# Redesigning a nanobody against a RelE/ParE family toxin

The target is a type II toxin-antitoxin system RelE/ParE family toxin from Hyphomicrobiales.

Target sequence: MATEVVWSRLARTDLIDIYVNVGSHNPGAAERLYDRLEERAAQLALQPRMGPRRPDIRPSTRVLVEAPFLILYETIPDSDEEPVDEVEIIRVLDGRRDLTAFLDAVENPADG

Starting nanobody, numbered sequentially along the chain: QVQLQESGGGLVQAGGSLRLSCAGSGRSISTFFMAWFRQAPGKEREFVSSINAAGTRTVYRDSVKGRFTIARDNAANAVYLQMNSLKPEDTAVYYCAAVEKTTLKAYWGQGTQVTVSS

Folding the sequences together gives this model.
Amino acid sequence: MATEVVWSRLARTDLIDIYVNVGSHNPGAAERLYDRLEERAAQLALQPRMGPRRPDIRPSTRVLVEAPFLILYETIPDSDEEPVDEVEIIRVLDGRRDLTAFLDAVENPADG
Amino acid sequence: QVQLQESGGGLVQAGGSLRLSCAGSGRSISTFFMAWFRQAPGKEREFVSSINAAGTRTVYRDSVKGRFTIARDNAANAVYLQMNSLKPEDTAVYYCAAVEKTTLKAYWGQGTQVTVSS
Repeated sequence: MATEVVWSRLARTDLIDIYVNVGSHNPGAAERLYDRLEERAAQLALQPRMGPRRPDIRPSTRVLVEAPFLILYETIPDSDEEPVDEVEIIRVLDGRRDLTAFLDAVENPADG
Repeated sequence: QVQLQESGGGLVQAGGSLRLSCAGSGRSISTFFMAWFRQAPGKEREFVSSINAAGTRTVYRDSVKGRFTIARDNAANAVYLQMNSLKPEDTAVYYCAAVEKTTLKAYWGQGTQVTVSS
């Protein structure tokens, strides 16, 4: 059973930005971080549904944590029981900065 | 292309031990993320343990933590799962899995049966 894992264009950009920002101060730390994120993606190839759903972000979104980063992804099909053909990694966000913006938008909607 | 073959399964009494082996062939698995999964009849396949390519980070399912130990031996092109204090609920077919880090391509073994009798 083969699930394909793909990085979206935005997620690839996120990775590059993270690598450049961390690496400008500590190249070794950037390499270790990249390895950790790759390991989490490898886990998704084996367990596509391991990240819990985050309907507070989007109904289709699942999140896998690799602190301080969040890996936002979706499965195709988006179901709890069918075999997963593909995992698309949508974003890799710094939870200290970017999660606050997501949670603020979701938890404090303009009365919607 | 890599082929994975599990071995070391069998029948054991509760409280006993088994050591599972996963031999890679065709390519070195030294740069692969390696994992063990298991599937009992009528149940979904579930994660048991994983080890990263460098061997510096291991993860265990809570129900096996402290009883099972994953290890890799890159010289032997193999990964092992030492299973101690076995319980009947550990009865399952155990699968080795490997993921190549750059392609995220997954490879699965054929499985080895572990049966723990009470």

Every structure and outcome here is a computational prediction, and none has been measured.

## Step 1: S50->F/L104->N

The binder's S50, in CDR2, grazes the target's Q43, while L104, in CDR3, rests against the target's V5, W7, A41 and A42. With S50->F/L104->N, predicted affinity falls sharply.

No reliable pose emerges. A polar asparagine probably suits that greasy patch poorly, though the bulky phenylalanine could also be responsible. The starting design remains the template, the best so far on which each step builds.

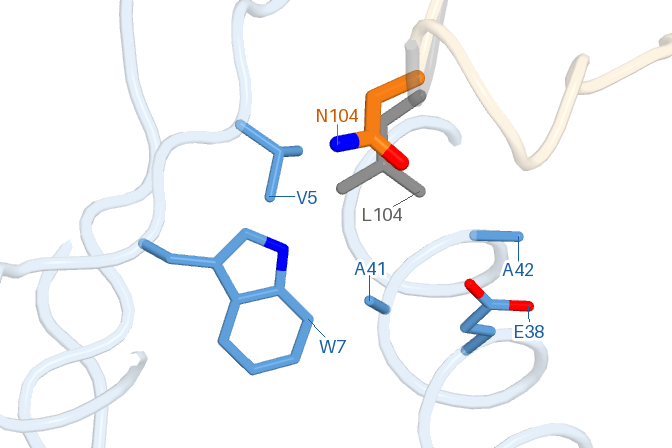
L104->N laid onto the template's pose, with the old side chain gray, the new one orange, and target residues V5, W7, E38, A41 and A42 blue. Only one of the repeated predictions is pictured each time, with dashes for its possible hydrogen bonds; the text follows the consensus of the predictions, so the two can differ.

## Step 2: S50->Y/V99->T

S50 changes again, along with CDR3's V99, which sits against A42, A45 and L46 on a target helix. The predicted verdict is a large loss.

The binder has no dependable placement. Threonine is about valine's size but brings a hydroxyl to a nonpolar surface, and tyrosine may crowd position 50.

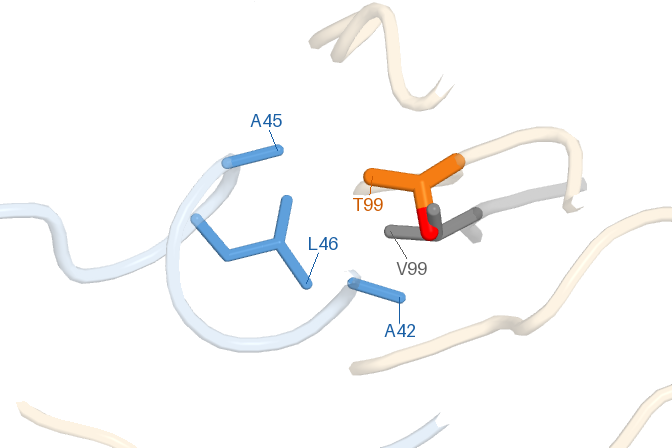
V99->T beside the target's A42, A45 and L46.

## Step 3: V99->A/L104->I

V99 and L104 cover neighboring hydrophobic spots and share the target's A42. In the modelled complex, this pair of swaps strongly reduces affinity.

The pose is uncertain, although both replacements are nonpolar. Alanine shortens one side chain and isoleucine moves the other's branch point, so shape may matter as much as greasiness.

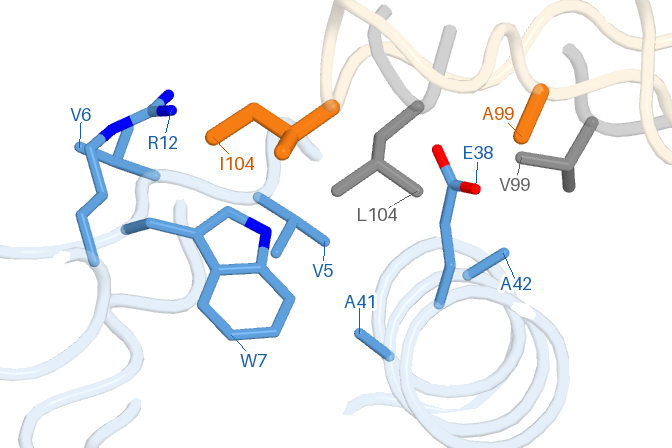
L104->I and V99->A near target residues including V5, W7, A41 and A42.

## Step 4: F33->E/V59->M

CDR1's F33 lies across the target's E39, A42, Q43 and L46, whereas CDR2's V59 has no lasting contact. After these swaps, expected affinity drops steeply.

No convincing complex forms. The likelier culprit is E33, which gives up a broad ring and brings negative charge toward the target's E39.

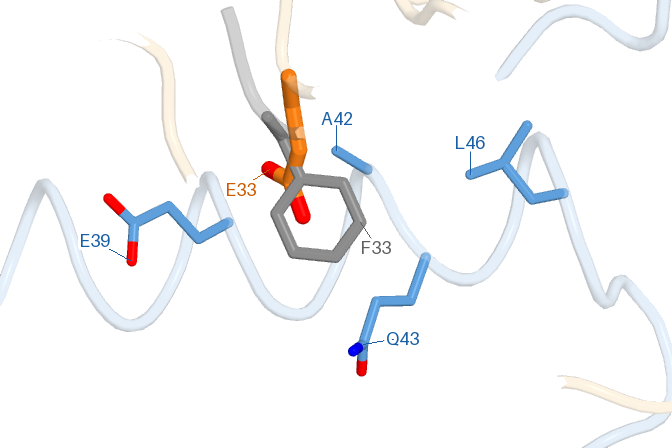
F33->E with the target's E39, A42, Q43 and L46.

## Step 5: K101->R/A106->S

In CDR3, K101 only brushes the target's D35 and E38, and A106 brushes its L46. The computed verdict is a gain.

R101 forms salt bridges with both acids, plausibly because its broad guanidinium group can span them better than lysine's amine. S106 lightly touches the target's A2, T3, A45 and L46. Either swap could contribute, and both enter the template.

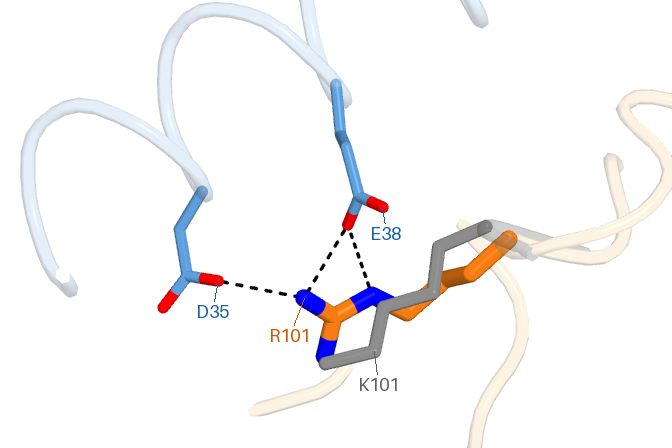
K101->R beside the target's D35 and E38.

## Step 6: F33->D/L104->V

F33 covers the target helix from E39 to L46, and L104 now contacts the target's V5, A41 and A42. This variant is predicted to bind far more weakly.

Its position is unresolved. Both swaps remove hydrophobic surface, and aspartate may also be repelled by the target's E39.

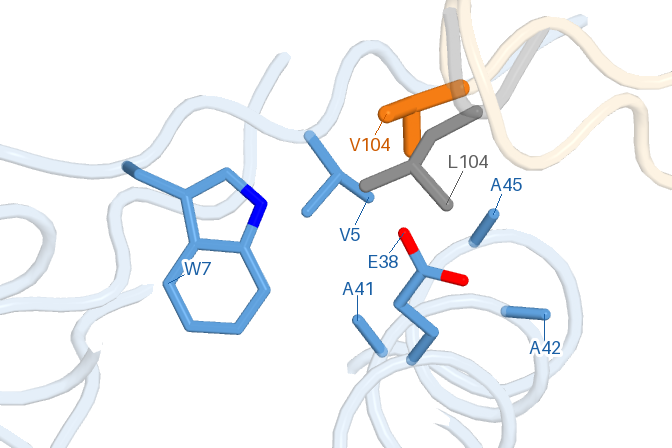
L104->V laid onto the template's pose, near target residues including V5, A41 and A42.

## Step 7: F32->M/S50->D

CDR1's F32 makes no steady contact, and S50 still just reaches the target's Q43. With F32->M/S50->D, predicted affinity rises sharply.

D50 hydrogen-bonds to Q43, a natural pairing of carboxylate and amide, while M32 has no lasting contact either. The new bond is the visible explanation, although methionine could help indirectly. Both swaps are carried forward.

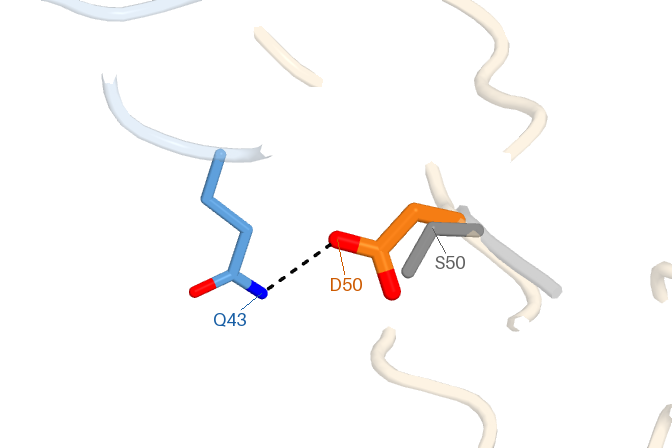
S50->D next to the target's Q43.

## Step 8: A97->Y/V99->Y

CDR3's A97 touches the target's L46, and V99 meets its A42, A45 and L46. The modelled result is a heavy loss.

No trustworthy pose is found. Two large rings probably cannot fit where small side chains sat close against the helix.

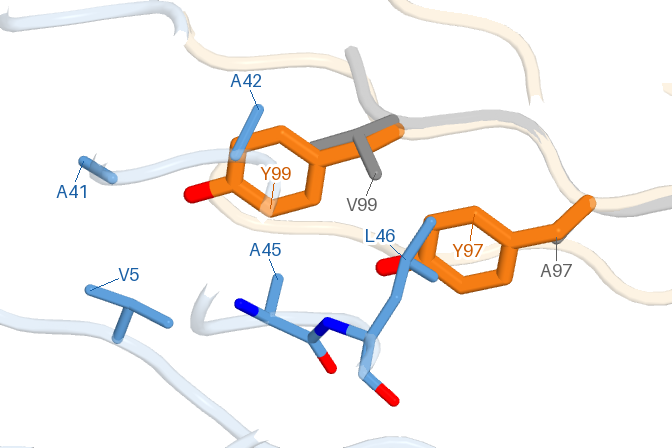
V99->Y and A97->Y laid onto the template's pose, near target residues including A42, A45 and L46.

## Step 9: F33->H/A97->N

Both F33 and A97 help enclose the target's L46. For the predicted complex, these swaps greatly weaken binding.

The docking becomes uncertain. Histidine keeps a ring, but both replacements are more polar, which likely makes them poor neighbors for a leucine.

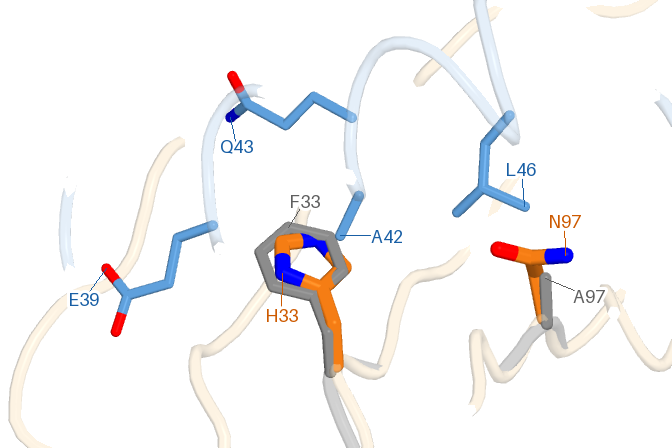
F33->H and A97->N laid onto the template's pose, with the target's E39, A42, Q43 and L46.

## Step 10: R57->D/S106->W

CDR2's R57 forms salt bridges with the target's E39 and E66 and lies against its like-charged R36. S106 skims the target's A2, T3, A45 and L46. Once both are swapped, computed affinity plunges.

There is no reliable pose to inspect. Reversing the charge at 57 would turn attraction to two glutamates into repulsion, and tryptophan may be too large for 106.

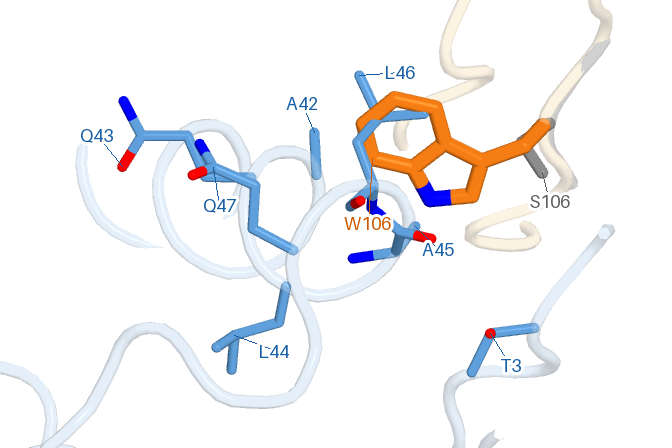
S106->W laid onto the template's pose, near target residues including T3, A45 and L46.

## Step 11: N52->L/L104->Y

CDR2's N52 touches and hydrogen-bonds to the target's E39, while L104 sits on its V5, A41 and A42. The prediction is a large loss.

L52 still touches E39 but cannot make the hydrogen bond. Y104 contacts the target's V5, E38 and A41 and hydrogen-bonds to E38, but no longer rests on A42. Meanwhile, the binder's R101 loses its salt bridge to E38, and D50 ends up near the like-charged E39. One new bond apparently cannot repay that disruption.

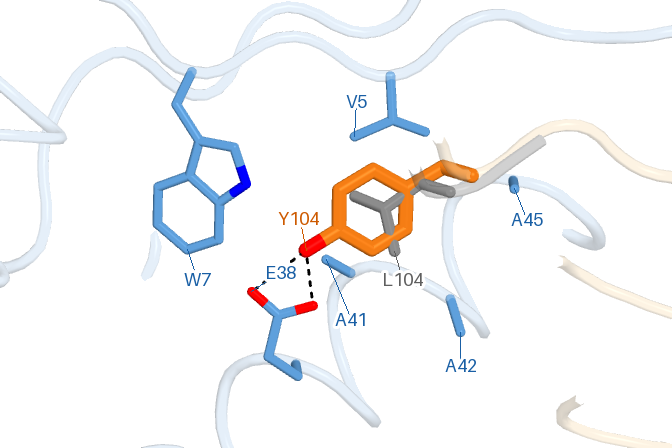
L104->Y among target residues including V5, E38, A41 and A42.

## Step 12: F33->N/T103->D

F33 rests on the target's E39, A42, Q43 and L46, and CDR3's T103 grazes its V5. This combination is expected to reduce affinity severely.

The complex is poorly defined. Asparagine is neutral, so losing the ring may be costly even without repulsion at 33, though the new charge at 103 clouds that reading.

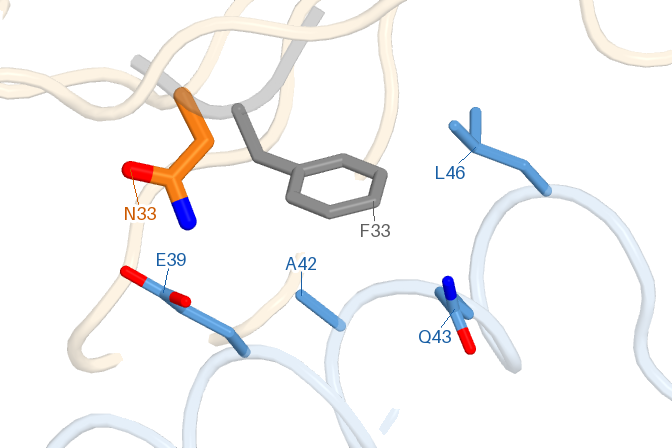
F33->N facing the target's E39, A42, Q43 and L46.

## Step 13: F33->S/S106->T

F33's broad contact with the target helix changes together with S106's light touch near the target's A45 and L46. Predicted affinity falls a long way.

Again the pose is unreliable. Serine would leave much of the ring's footprint bare, probably a bigger disturbance than one extra methyl at 106.

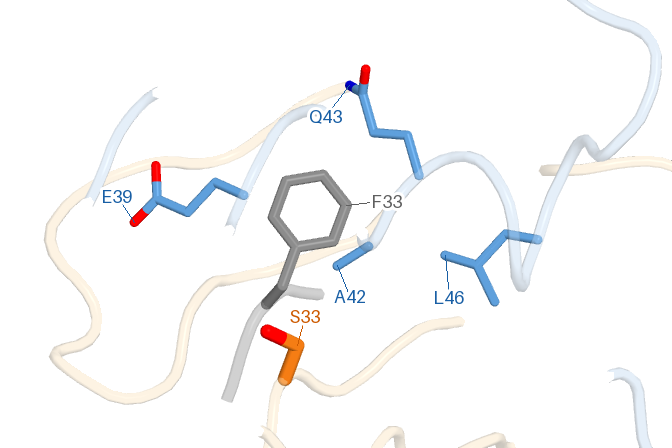
F33->S with the target's E39, A42, Q43 and L46.

## Step 14: D50->L/L104->R

D50 holds the hydrogen bond to the target's Q43, and L104 covers its V5, A41 and A42. The computed verdict is a major loss.

The binder finds no clear position. Each swap looks mismatched: leucine cannot hydrogen-bond to the glutamine, and arginine brings charge to a largely nonpolar patch.

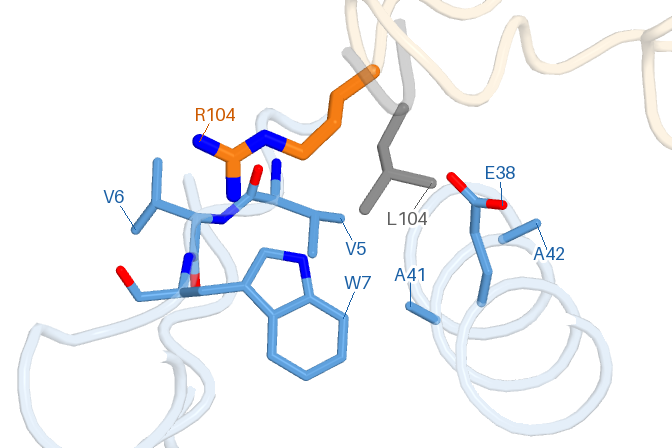
L104->R laid onto the template's pose, near target residues including V5, W7, A41 and A42.

## Step 15: R57->T/S106->I

R57 pairs with the target's E39 and E66, while S106 lies lightly against its A2, T3, A45 and L46. In the model, this variant binds much less tightly.

No dependable pose results. Threonine is too short and lacks the charge to replace those salt bridges, and isoleucine may crowd position 106.

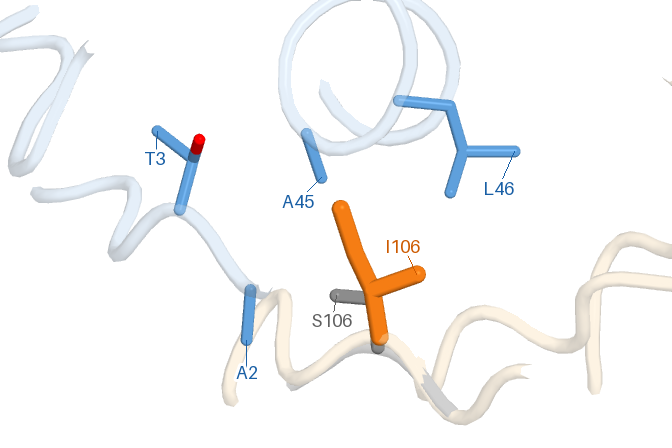
S106->I laid onto the template's pose, beside the target's A2, T3, A45 and L46.

## Step 16: V99->P/L104->W

V99 and L104 together cover the target's V5, A41, A42, A45 and L46. With these swaps, expected affinity drops sharply.

The binding mode is unclear. Proline could distort the CDR3 backbone, and tryptophan may overfill the leucine's space.

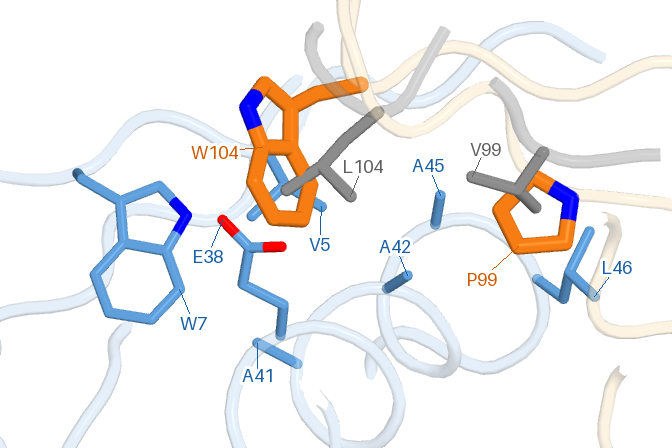
L104->W and V99->P near target residues including V5, W7, A42 and L46.

## Step 17: D50->S/S106->A

These swaps restore two starting residues, replacing D50, bonded to the target's Q43, and S106, which skims its A2, T3, A45 and L46. The predicted verdict is a large loss.

S50 merely grazes Q43, and A106 reaches only A45 and L46. Since the binder keeps M32 and R101, at least one of D50 and S106 evidently matters. The lost hydrogen bond points toward D50.

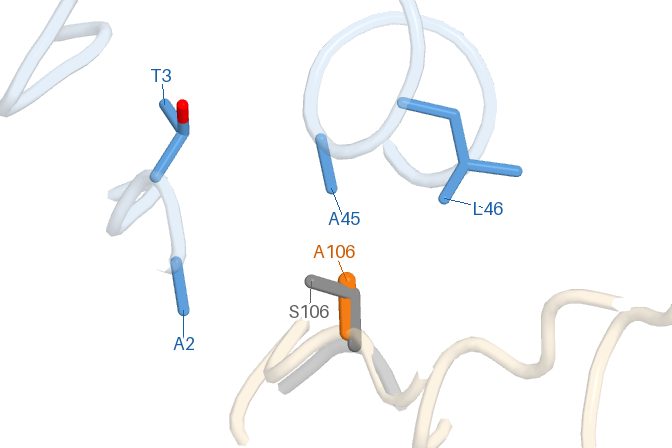
S106->A beside the target's A2, T3, A45 and L46.

## Step 18: A54->S/T102->Y

CDR2's A54 has no steady contact, and CDR3's T102 makes a backbone hydrogen bond to the target's E38. For the modelled complex, this change enhances affinity.

Y102 keeps that bond and adds contact with the target's Y34, while S54 still has no regular partner. The binder's L104 picks up the target's W7 and E38, and R57 stops resting against R36. The aromatic contact is a plausible cause, though neither swap is tested alone. Both are kept.

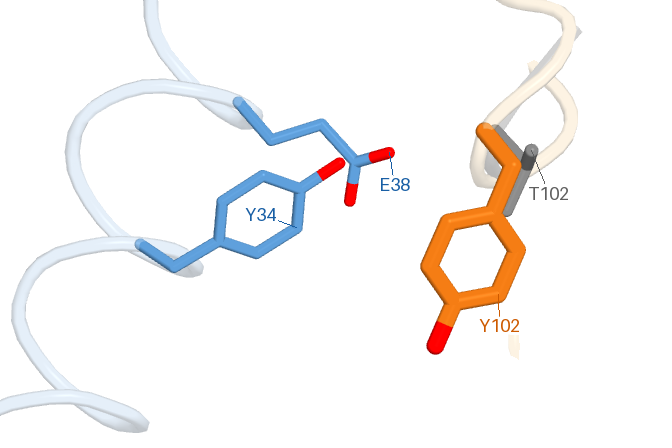
T102->Y with the target's Y34 and E38.

## The resulting design

The best design overall carries F32->M/S50->D/A54->S/K101->R/T102->Y/A106->S. It has a confidently modelled interface and is predicted to bind far better than the start.

Final sequence: QVQLQESGGGLVQAGGSLRLSCAGSGRSISTMFMAWFRQAPGKEREFVSDINASGTRTVYRDSVKGRFTIARDNAANAVYLQMNSLKPEDTAVYYCAAVERYTLKSYWGQGTQVTVSS

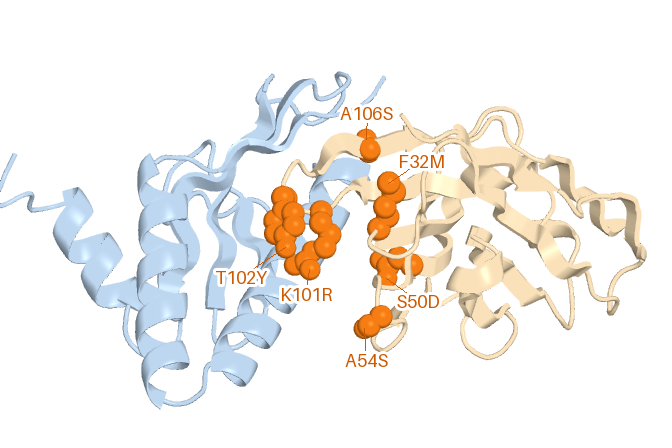
The whole final complex, with the target pale blue, the binder pale orange and the side chains that differ from the start as orange spheres.

## What this target wants from a binder

The predictions favor close nonpolar packing around the target's A42, A45 and L46. The binder supplies an aromatic F33 and compact A97 and V99, with framework residues F37 and W108 on L46, and F37 and F47 on the target's Q47. The binder's L104 extends this surface to the target's V5, W7 and A41.

Around that core, the models favor matched partners: arginine at binder position 101 for the target's D35 and E38, arginine at 57 for E39 and E66, asparagine at 52 for E39, and aspartate at 50 for Q43. Tyrosine at 102 adds an aromatic contact with the target's Y34.

The predictions argue against polar replacements for F33, reshaping V99 or L104, removing the charge at 57, and adding bulk at 50, 97 or 106. Because every swap comes paired with another, these preferences for single positions remain inferences.